# Fitting a nanobody to a charged face of Era

A protein surface that mixes charged side chains with small nonpolar patches poses an awkward problem: a binder has to cover the greasy parts without stripping water from charges it cannot pair. Here that surface belonged to the GTP-binding protein Era from Alphaproteobacteria, and the binder was a 124-residue nanobody.

Target sequence: MTEPRVKSELWVKAQLRLCDMAFLPAVVVRRGDPDAGLVLIKVNRLGRGCELLGRRFNDDGERVWTVIAGGSEPESEASCDAYIARELQIDTDLWVIEIEDAQGQYKPDGQEPLRQKPRS

Starting nanobody: EVQLVESGGGVVQPGRSLRLSCAASGFTIDFQVMHWVRQAPGKGLEWIGNILDPELTDYNPSLKSLVTISRDDSTNTLYLQMNSLRAEDTAIYYCAKPGPSRRPPPGKGRFSYWGKGTLVTVSS

Structure prediction before any mutation:
């Protein structure tokens, strides 16, 4: 990423503030590297599934927020948690945020996250 | 277990200042938006303000000149400084936080965790 961005800690705090303003409970589950740690966002729909968001490159080479695990299934929270656990084994600088968002109001950076097709 | 315990309330004369404390346990306050709210007798909840860090505070516009929210991360404690107190500032004062909760407390709105409050009575 060559674009100017706030440090990871400041960006995470901004998300916590935005969620607070929108009445979405949010918590930092794991603190990462304050300067450059990557961020995963677990969005819990409270009975309507659970999605994990991460930044991924799209076909145009831009980093965009993408649903990288979970879905609408009853086991989707466990799938998100399993993905997080695997990533933490590889990347010890990782931030993890959990947001309770039953109505789908949360959009990181104000944009609807990309929903990729399942791997074939 | 998340716990919030307010203290520092009491009877004060109009025009005086008072600092309330909120001791937090079960989490660290430096990555949590923390709030102060109050409830005057017979009234609904009134939001006072919040803090995420010293540079990220927000206040109810009607109270902004009278209150300051701060925290001490080394003691995990939130503070509310109130100045120029008036009779209408008589209320129970609560600290609160949103949090991951599958079952929000009844009648508390958006906050999952509350202290039991500390009473401030402004009386001559």
């Amino acid at each position: 990423m060559t674009e100017p961005r706030v440090k990871s800690e400041l960006w995470v705090k901004a998300q916590l503030r935005l969620c607070d303003m929108a009445f979405l409970p949010a918590v930092v589950v794991r603190r990462g590297d304050p300067d450059a740690g990557l961020v995963l966002i677990k969005v819990n729909r409270l009975g309507r599934g659970c999605e994990l968001l991460g930044r991924r490159f799209n076909d145009d080479g831009e980093r965009v927020w993408t649903v990288i695990a979970g879905g609408s299934e009853p086991e989707s929270e466990a799938s998100c948690d399993a993905y997080i656990a695997r990533e933490l084994q590889i990347d010890t600088d990782l931030w993890v945020i959990e947001i309770e968002d039953a109505q789908g109001q949360y959009k990181p950076d104000g944009q609807e996250p990309l929903r990729q097709k399942p791997r074939s | 277990e998340v716990q919030l315990v307010e203290s520092g309330g009491g009877v004060v004369q109009p025009g005086r200042s008072l600092r309330l404390s909120c001791a937090a346990s079960g989490f660290t306050i430096d990555f949590q938006v923390m709030h102060w709210v109050r409830q005057a007798p017979g009234k609904g909840l009134e939001w006072i303000g919040n803090i995420l860090d010293p540079e990220l505070t927000d206040y109810n516009p009607s109270l902004k000149s009278l209150v300051t929210i701060s925290r001490d991360d080394s003691t995990n404690t939130l503070y509310l400084q109130m100045n120029s107190l008036r009779a209408e500032d008589t209320a129970i004062y609560y600290c609160a936080k949103p949090g991951p909760s599958r079952r929000p407390p009844p009648g508390k709105g958006r906050f999952s965790y509350w202290g039991k409050g500390t009473l401030v009575t402004v009386s001559s």

All structures and binding outcomes were computed, not measured. Numbering runs sequentially along each chain and follows no antibody scheme.

## The three binding loops

The first trial paired D53E in CDR2 with R102Q in CDR3. The starting nanobody had no reliable placement on Era, so neither old residue had assignable contacts. Introducing the pair gave a decline in predicted binding, and the placement stayed too uncertain to show why.

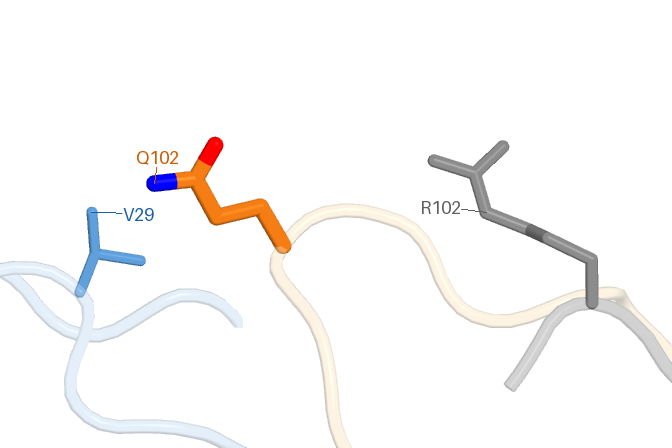
R102Q near target Val29, with the old binder laid onto the new pose, the old side chain gray, the new one orange and the target residue blue. In every panel, a dashed line is a polar contact in that particular model; some don't hold up in repeat predictions, and the text doesn't count them.

Trial 2 combined D30W in CDR1 with P98Y in CDR3, again at positions without known partners. These substitutions reduced predicted affinity. The two added aromatic rings produced no credible docking, and neither could be blamed separately.

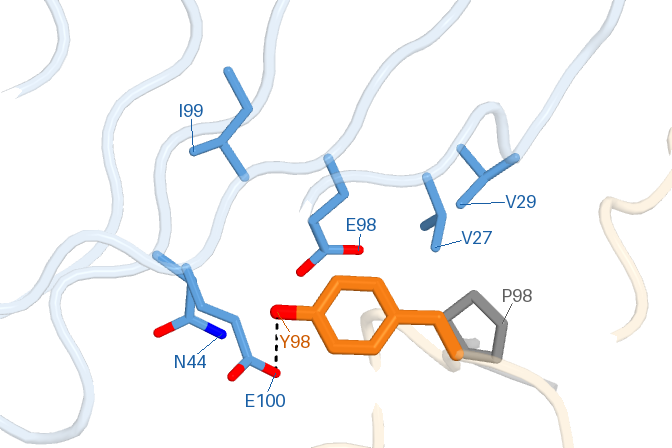
P98Y with target Val27, Val29 and Glu98 among its neighbors, the old binder overlaid on the new pose.

Consider next D30N alone, which neutralized the still unplaced Asp30 while keeping its shape. It tended to worsen modelled binding. The charge may have mattered, though there was no dependable geometry to confirm that.

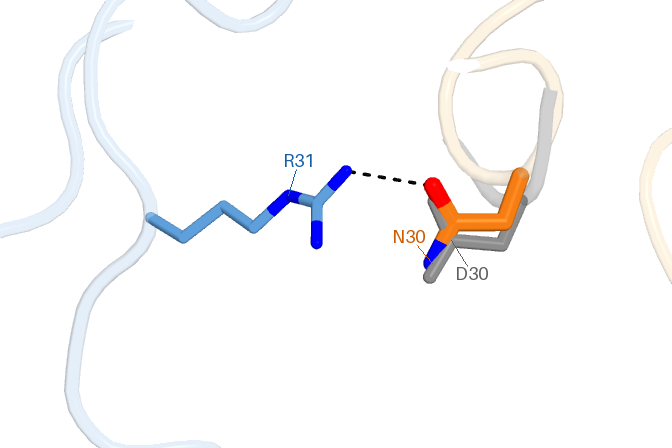
D30N beside target Arg31.

V33T put a hydroxyl on CDR1's Val33, whose surroundings were likewise undefined. Modelling suggested that the binder lost affinity. The complex remained unresolved, so a preference for a nonpolar side chain was only a guess.

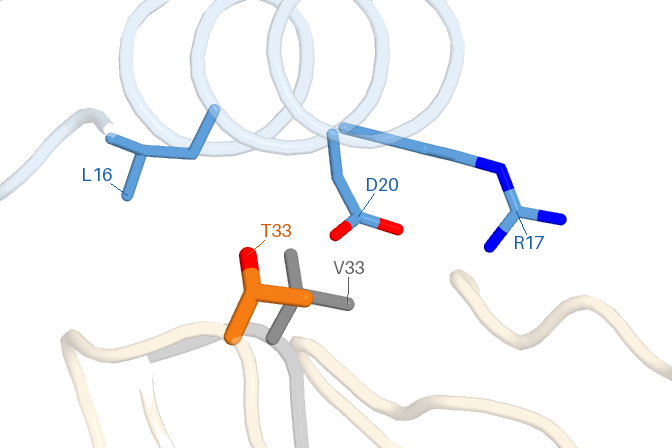
V33T with target Leu16, Arg17 and Asp20.

R110G removed a long cationic CDR3 side chain with no established partner. This binder was expected to bind less avidly than the start, and it offered no trustworthy contacts to explain the loss.

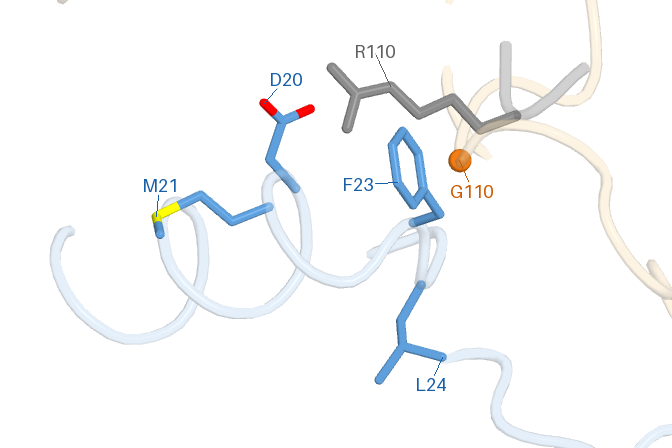
R110G near target Asp20, Met21, Phe23 and Leu24.

P98V replaced the proline at the base of CDR3, also without assignable contacts. Set against the start, the variant was predicted to bind tighter, and it became the working design. The nanobody now docked convincingly, with Val98 against target Phe23 and Pro25. A compact hydrocarbon probably suited that nonpolar patch, and losing the proline may also have freed the backbone.

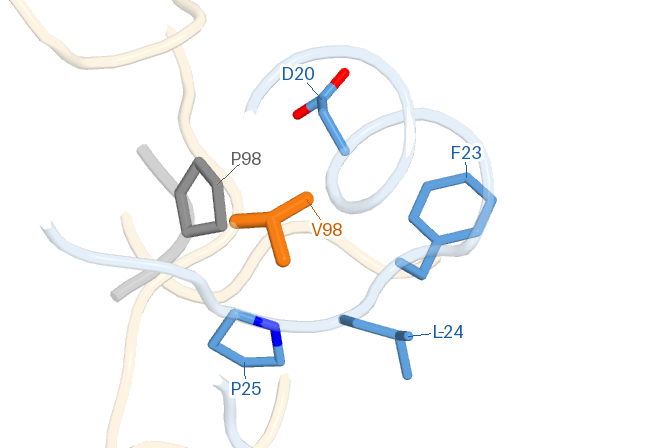
P98V with target Asp20, Phe23, Leu24 and Pro25.

## Around the target helix and neighboring strands

Trial 7 made D30W, V98D and S101K. Binder Asp30 had formed a salt bridge with target Arg31, Val98 had covered Phe23 and Pro25, and Ser101 had hydrogen-bonded to target Glu100. Introducing all three brought a steep decline in predicted binding, and the defined pose disappeared. Breaking an ion pair and pushing a carboxylate onto a nonpolar patch were both plausible causes.

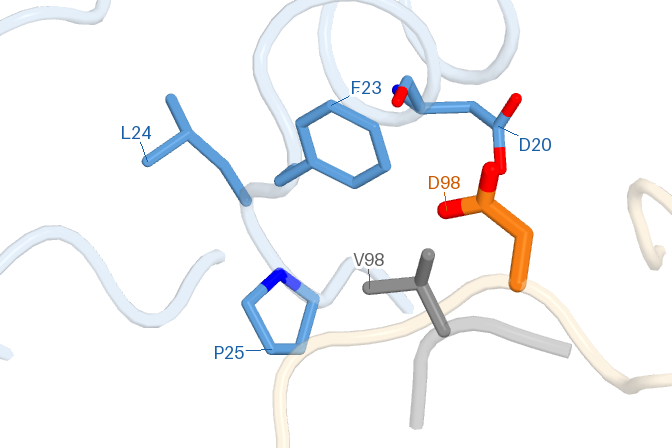
V98D laid onto the earlier pose, near target Phe23 and Pro25.

T28D, F31E and V33N all fell in CDR1. Thr28 had grazed target Arg31 and Val33 had rested on Asp20, while Phe31 had nestled among Era's Glu9, Lys13, Leu16, Val28, Arg31 and Trp95. The substitutions sharply reduced computed affinity and left no reliable docking. Trading a well-enclosed ring for a charge looked costly, although this trial did not isolate it.

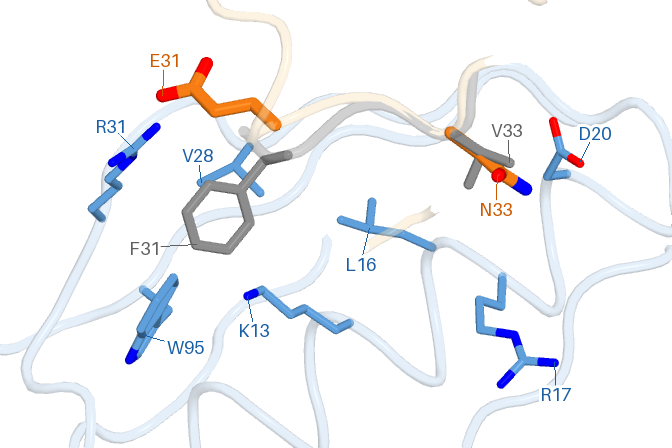
F31E and V33N laid onto the earlier pose, with target residues including Leu16, Asp20 and Trp95.

Then consider N50T, D53L and R110K. Binder Asn50 had lightly touched target Asp20, Asp53 had paired with Lys13, and Arg110 had lain against Phe23. The combination made modelled binding far worse, and the placement became uncertain. Leucine could not replace the salt bridge, which may have contributed to the loss.

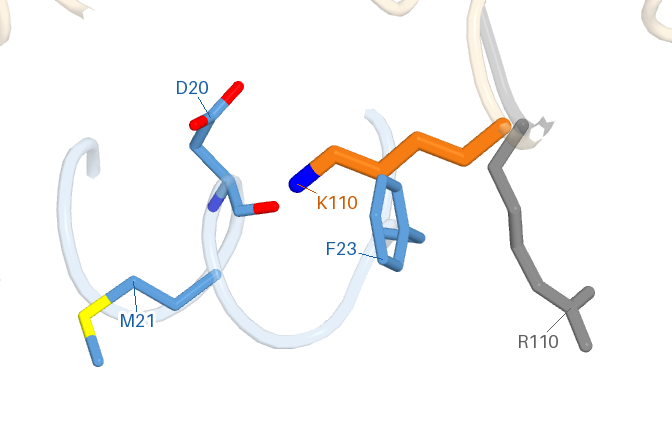
R110K laid onto the earlier pose, beside target Asp20, Met21 and Phe23.

L56E changed a CDR2 leucine that had leaned on target Lys13 and Arg17. Modelling suggested that the binder lost affinity. Glu56 made a backbone hydrogen bond with Arg17 but no salt bridge to either residue. Lysine and arginine have long hydrocarbon stems, and covering those was apparently worth more here than offering an opposite charge.

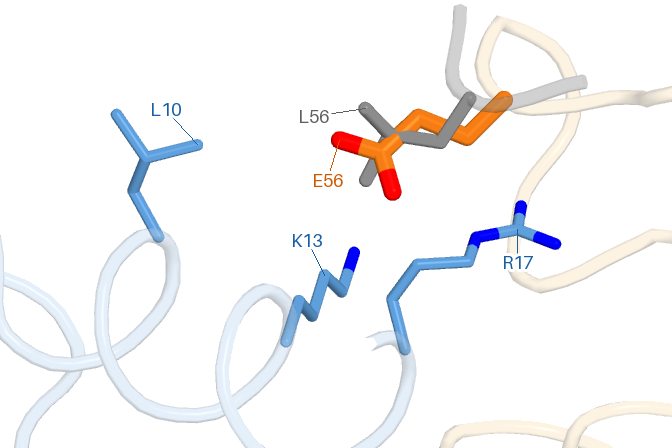
L56E with target Leu10, Lys13 and Arg17.

## CDR3 and the adjoining CDR1 contacts

S112H altered a CDR3 serine with no persistent target contact. The resulting binder was expected to bind more avidly than the working design, and the swap was kept. His112 only brushed target Pro25, but binder Arg102 gained a salt bridge to target Glu98 and a backbone hydrogen bond to Glu100. An unfavorable approach of binder Arg71 to target Lys13 also disappeared, so the benefit may have been largely indirect.

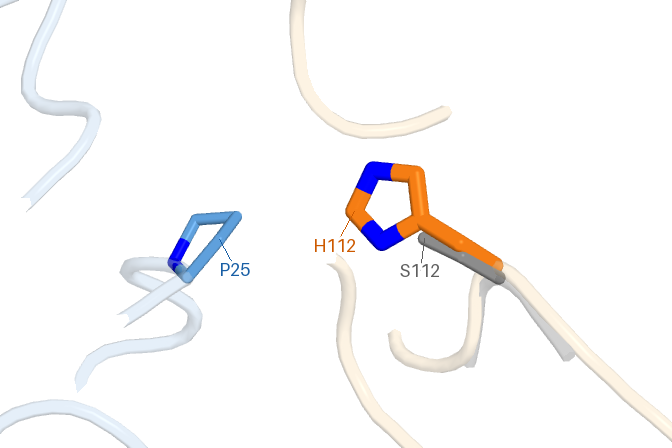
S112H beside target Pro25.

P100R replaced a CDR3 proline that had skimmed target Pro25, Val27 and Glu100. Against the working design, the variant was predicted to bind far more weakly. Arg100 bridged to target Glu98 and lay against Glu100, while binder Arg102 lost both its backbone bond to Glu100 and its unfavorable proximity to target Lys42. The proline probably maintained a loop shape that mattered more than the new ion pair.

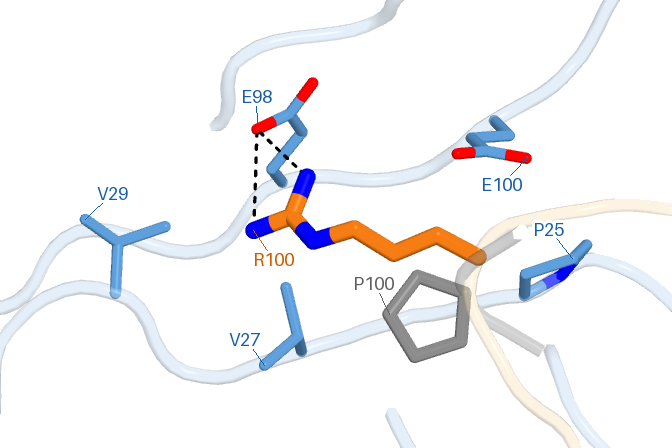
P100R with target Pro25, Val27, Val29, Glu98 and Glu100.

V33I lengthened the CDR1 valine that sat against target Asp20. Introducing it gave a decline in predicted binding, even though Ile33 reached target Leu16 as well as Asp20. Taken with the earlier threonine result, this suggested a position sensitive to both extra bulk and polarity.

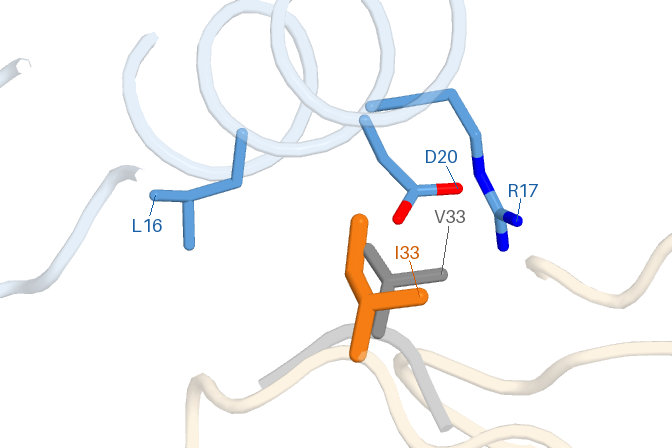
V33I with target Leu16, Arg17 and Asp20.

Trial 14 combined S101T, R103G and R110G. At this stage binder Ser101 held target Glu100 through a backbone hydrogen bond alone, Arg103 just reached target Leu46 and Glu100, and Arg110 rested on Phe23. The substitutions enhanced predicted affinity and were carried forward.

Thr101 kept the backbone bond and added another hydrogen bond to Glu100, Gly103 had no lasting contact, and Gly110 only grazed Phe23. Binder Val98 and Phe111 picked up packing against that ring, and Leu56 gained a backbone bond to target Arg17. Removing Arg110 may have made room around Phe23, but R110G alone had hurt the starting design, so any benefit depended on context.

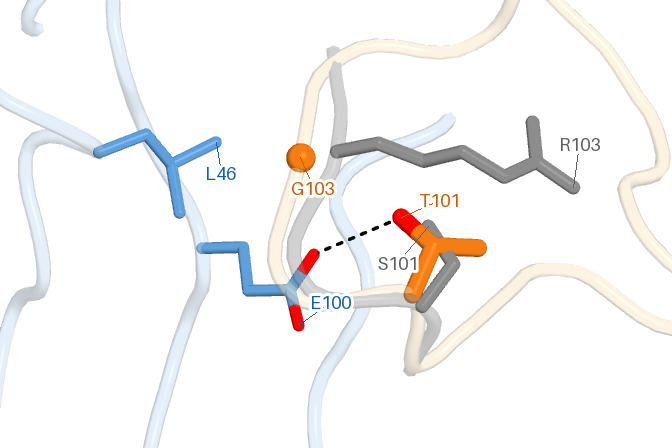
S101T and R103G with target Leu46 and Glu100.

Consider P100R again, now in the revised loop, where the proline lightly touched target Pro25 and Glu100. It greatly worsened modelled binding. Arg100 formed salt bridges with both target Glu98 and Glu100, while binder His112 lost its packing on Pro25. A large loss in both backgrounds strengthened the inference that loop geometry outweighed charge pairing here.

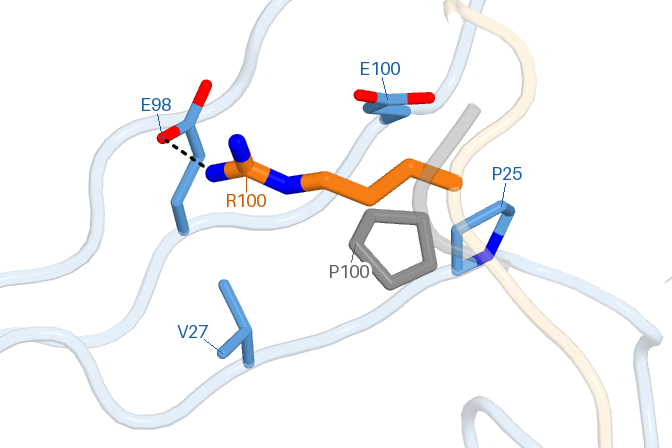
P100R with target Pro25, Val27, Glu98 and Glu100.

P104K and P105R exchanged two CDR3 prolines that had no regular contact with Era. Modelling suggested that the binder gained affinity, and both swaps joined the working design. Neither new side chain engaged the target steadily. Elsewhere, binder His35 settled against target Asp20 and Asp58 bridged to Arg17, while Leu56 lost its backbone bond to that arginine. The altered loop perhaps let the nanobody seat differently.

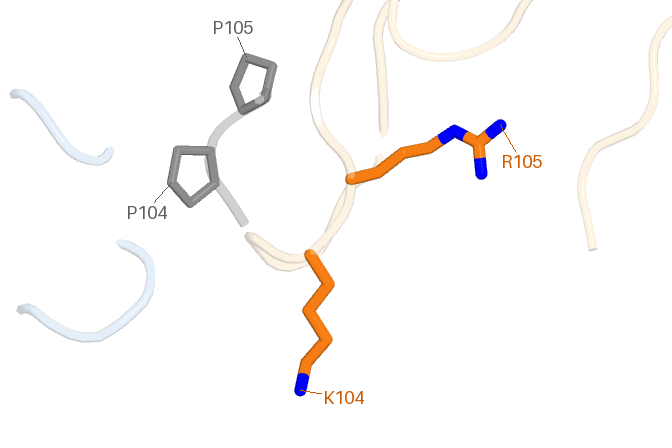
P104K and P105R, the old binder laid onto the new pose, with no target residue close enough to draw.

Trial 17 paired F31Y with G109Y. Binder Phe31 still occupied its niche around target Leu16, Val28 and Trp95, and Gly109 skimmed Phe23. This binder was expected to bind about as avidly as the working design, which stayed unchanged. Tyr31 preserved the packing and added a hydrogen bond to target Glu9, while Tyr109 hardly engaged Phe23. The new bond may merely have repaid the cost of desolvating the hydroxyl, or the swaps may have offset each other.

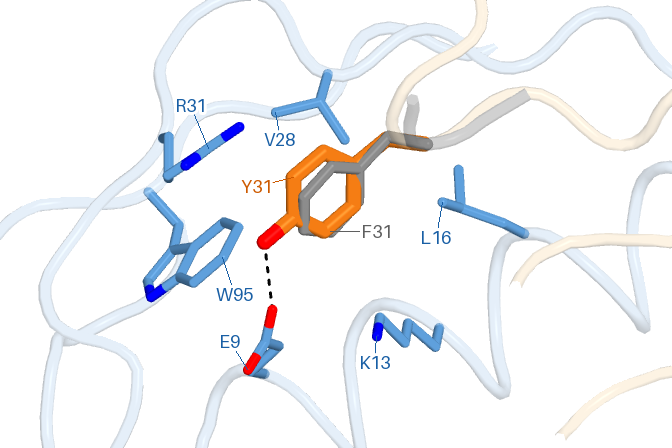
F31Y among target Glu9, Lys13, Leu16, Val28, Arg31 and Trp95.

## The whole interface

The best design came from trial 16 and carried P98V, S101T, R103G, P104K, P105R, R110G and S112H. It had a well-defined modelled interface and was predicted to bind far better than the start.

Its sequence: EVQLVESGGGVVQPGRSLRLSCAASGFTIDFQVMHWVRQAPGKGLEWIGNILDPELTDYNPSLKSLVTISRDDSTNTLYLQMNSLRAEDTAIYYCAKVGPTRGKRPGKGGFHYWGKGTLVTVSS

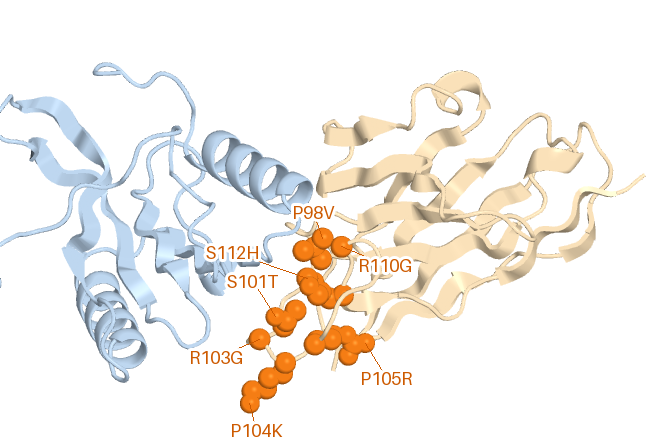
The whole complex, with Era pale blue, the nanobody pale orange and side chains that differ from the start as orange spheres.

The predictions favored nonpolar cover in several places: an aromatic ring at binder position 31 beside target Leu16, Val28 and Trp95, leucines at 52 and 56 along the stems of target Lys13 and Arg17, and valine at 33 against Asp20. Over target Phe23 and Pro25 they favored a compact valine at 98, supported by binder Phe111 and His112.

Around that packing, the preferred design matched polar partners. Binder Asp30, Asp53 and Asp58 met target Arg31, Lys13 and Arg17, respectively. Binder His35 hydrogen-bonded to target Asp20, as Thr101 did to Glu100, and binder Arg102 bridged target Glu77 and Glu98 despite the nearby Lys42.

The predictions argued for keeping binder Pro100 against target Val27, and for avoiding arginine there, glutamate at 56, and threonine or isoleucine at 33. Acids at 31 and 98 also looked unwise, though they were tested only alongside other swaps. On this surface, a new charge pair or extra contact seemed worth having only if the existing packing and loop shape survived it.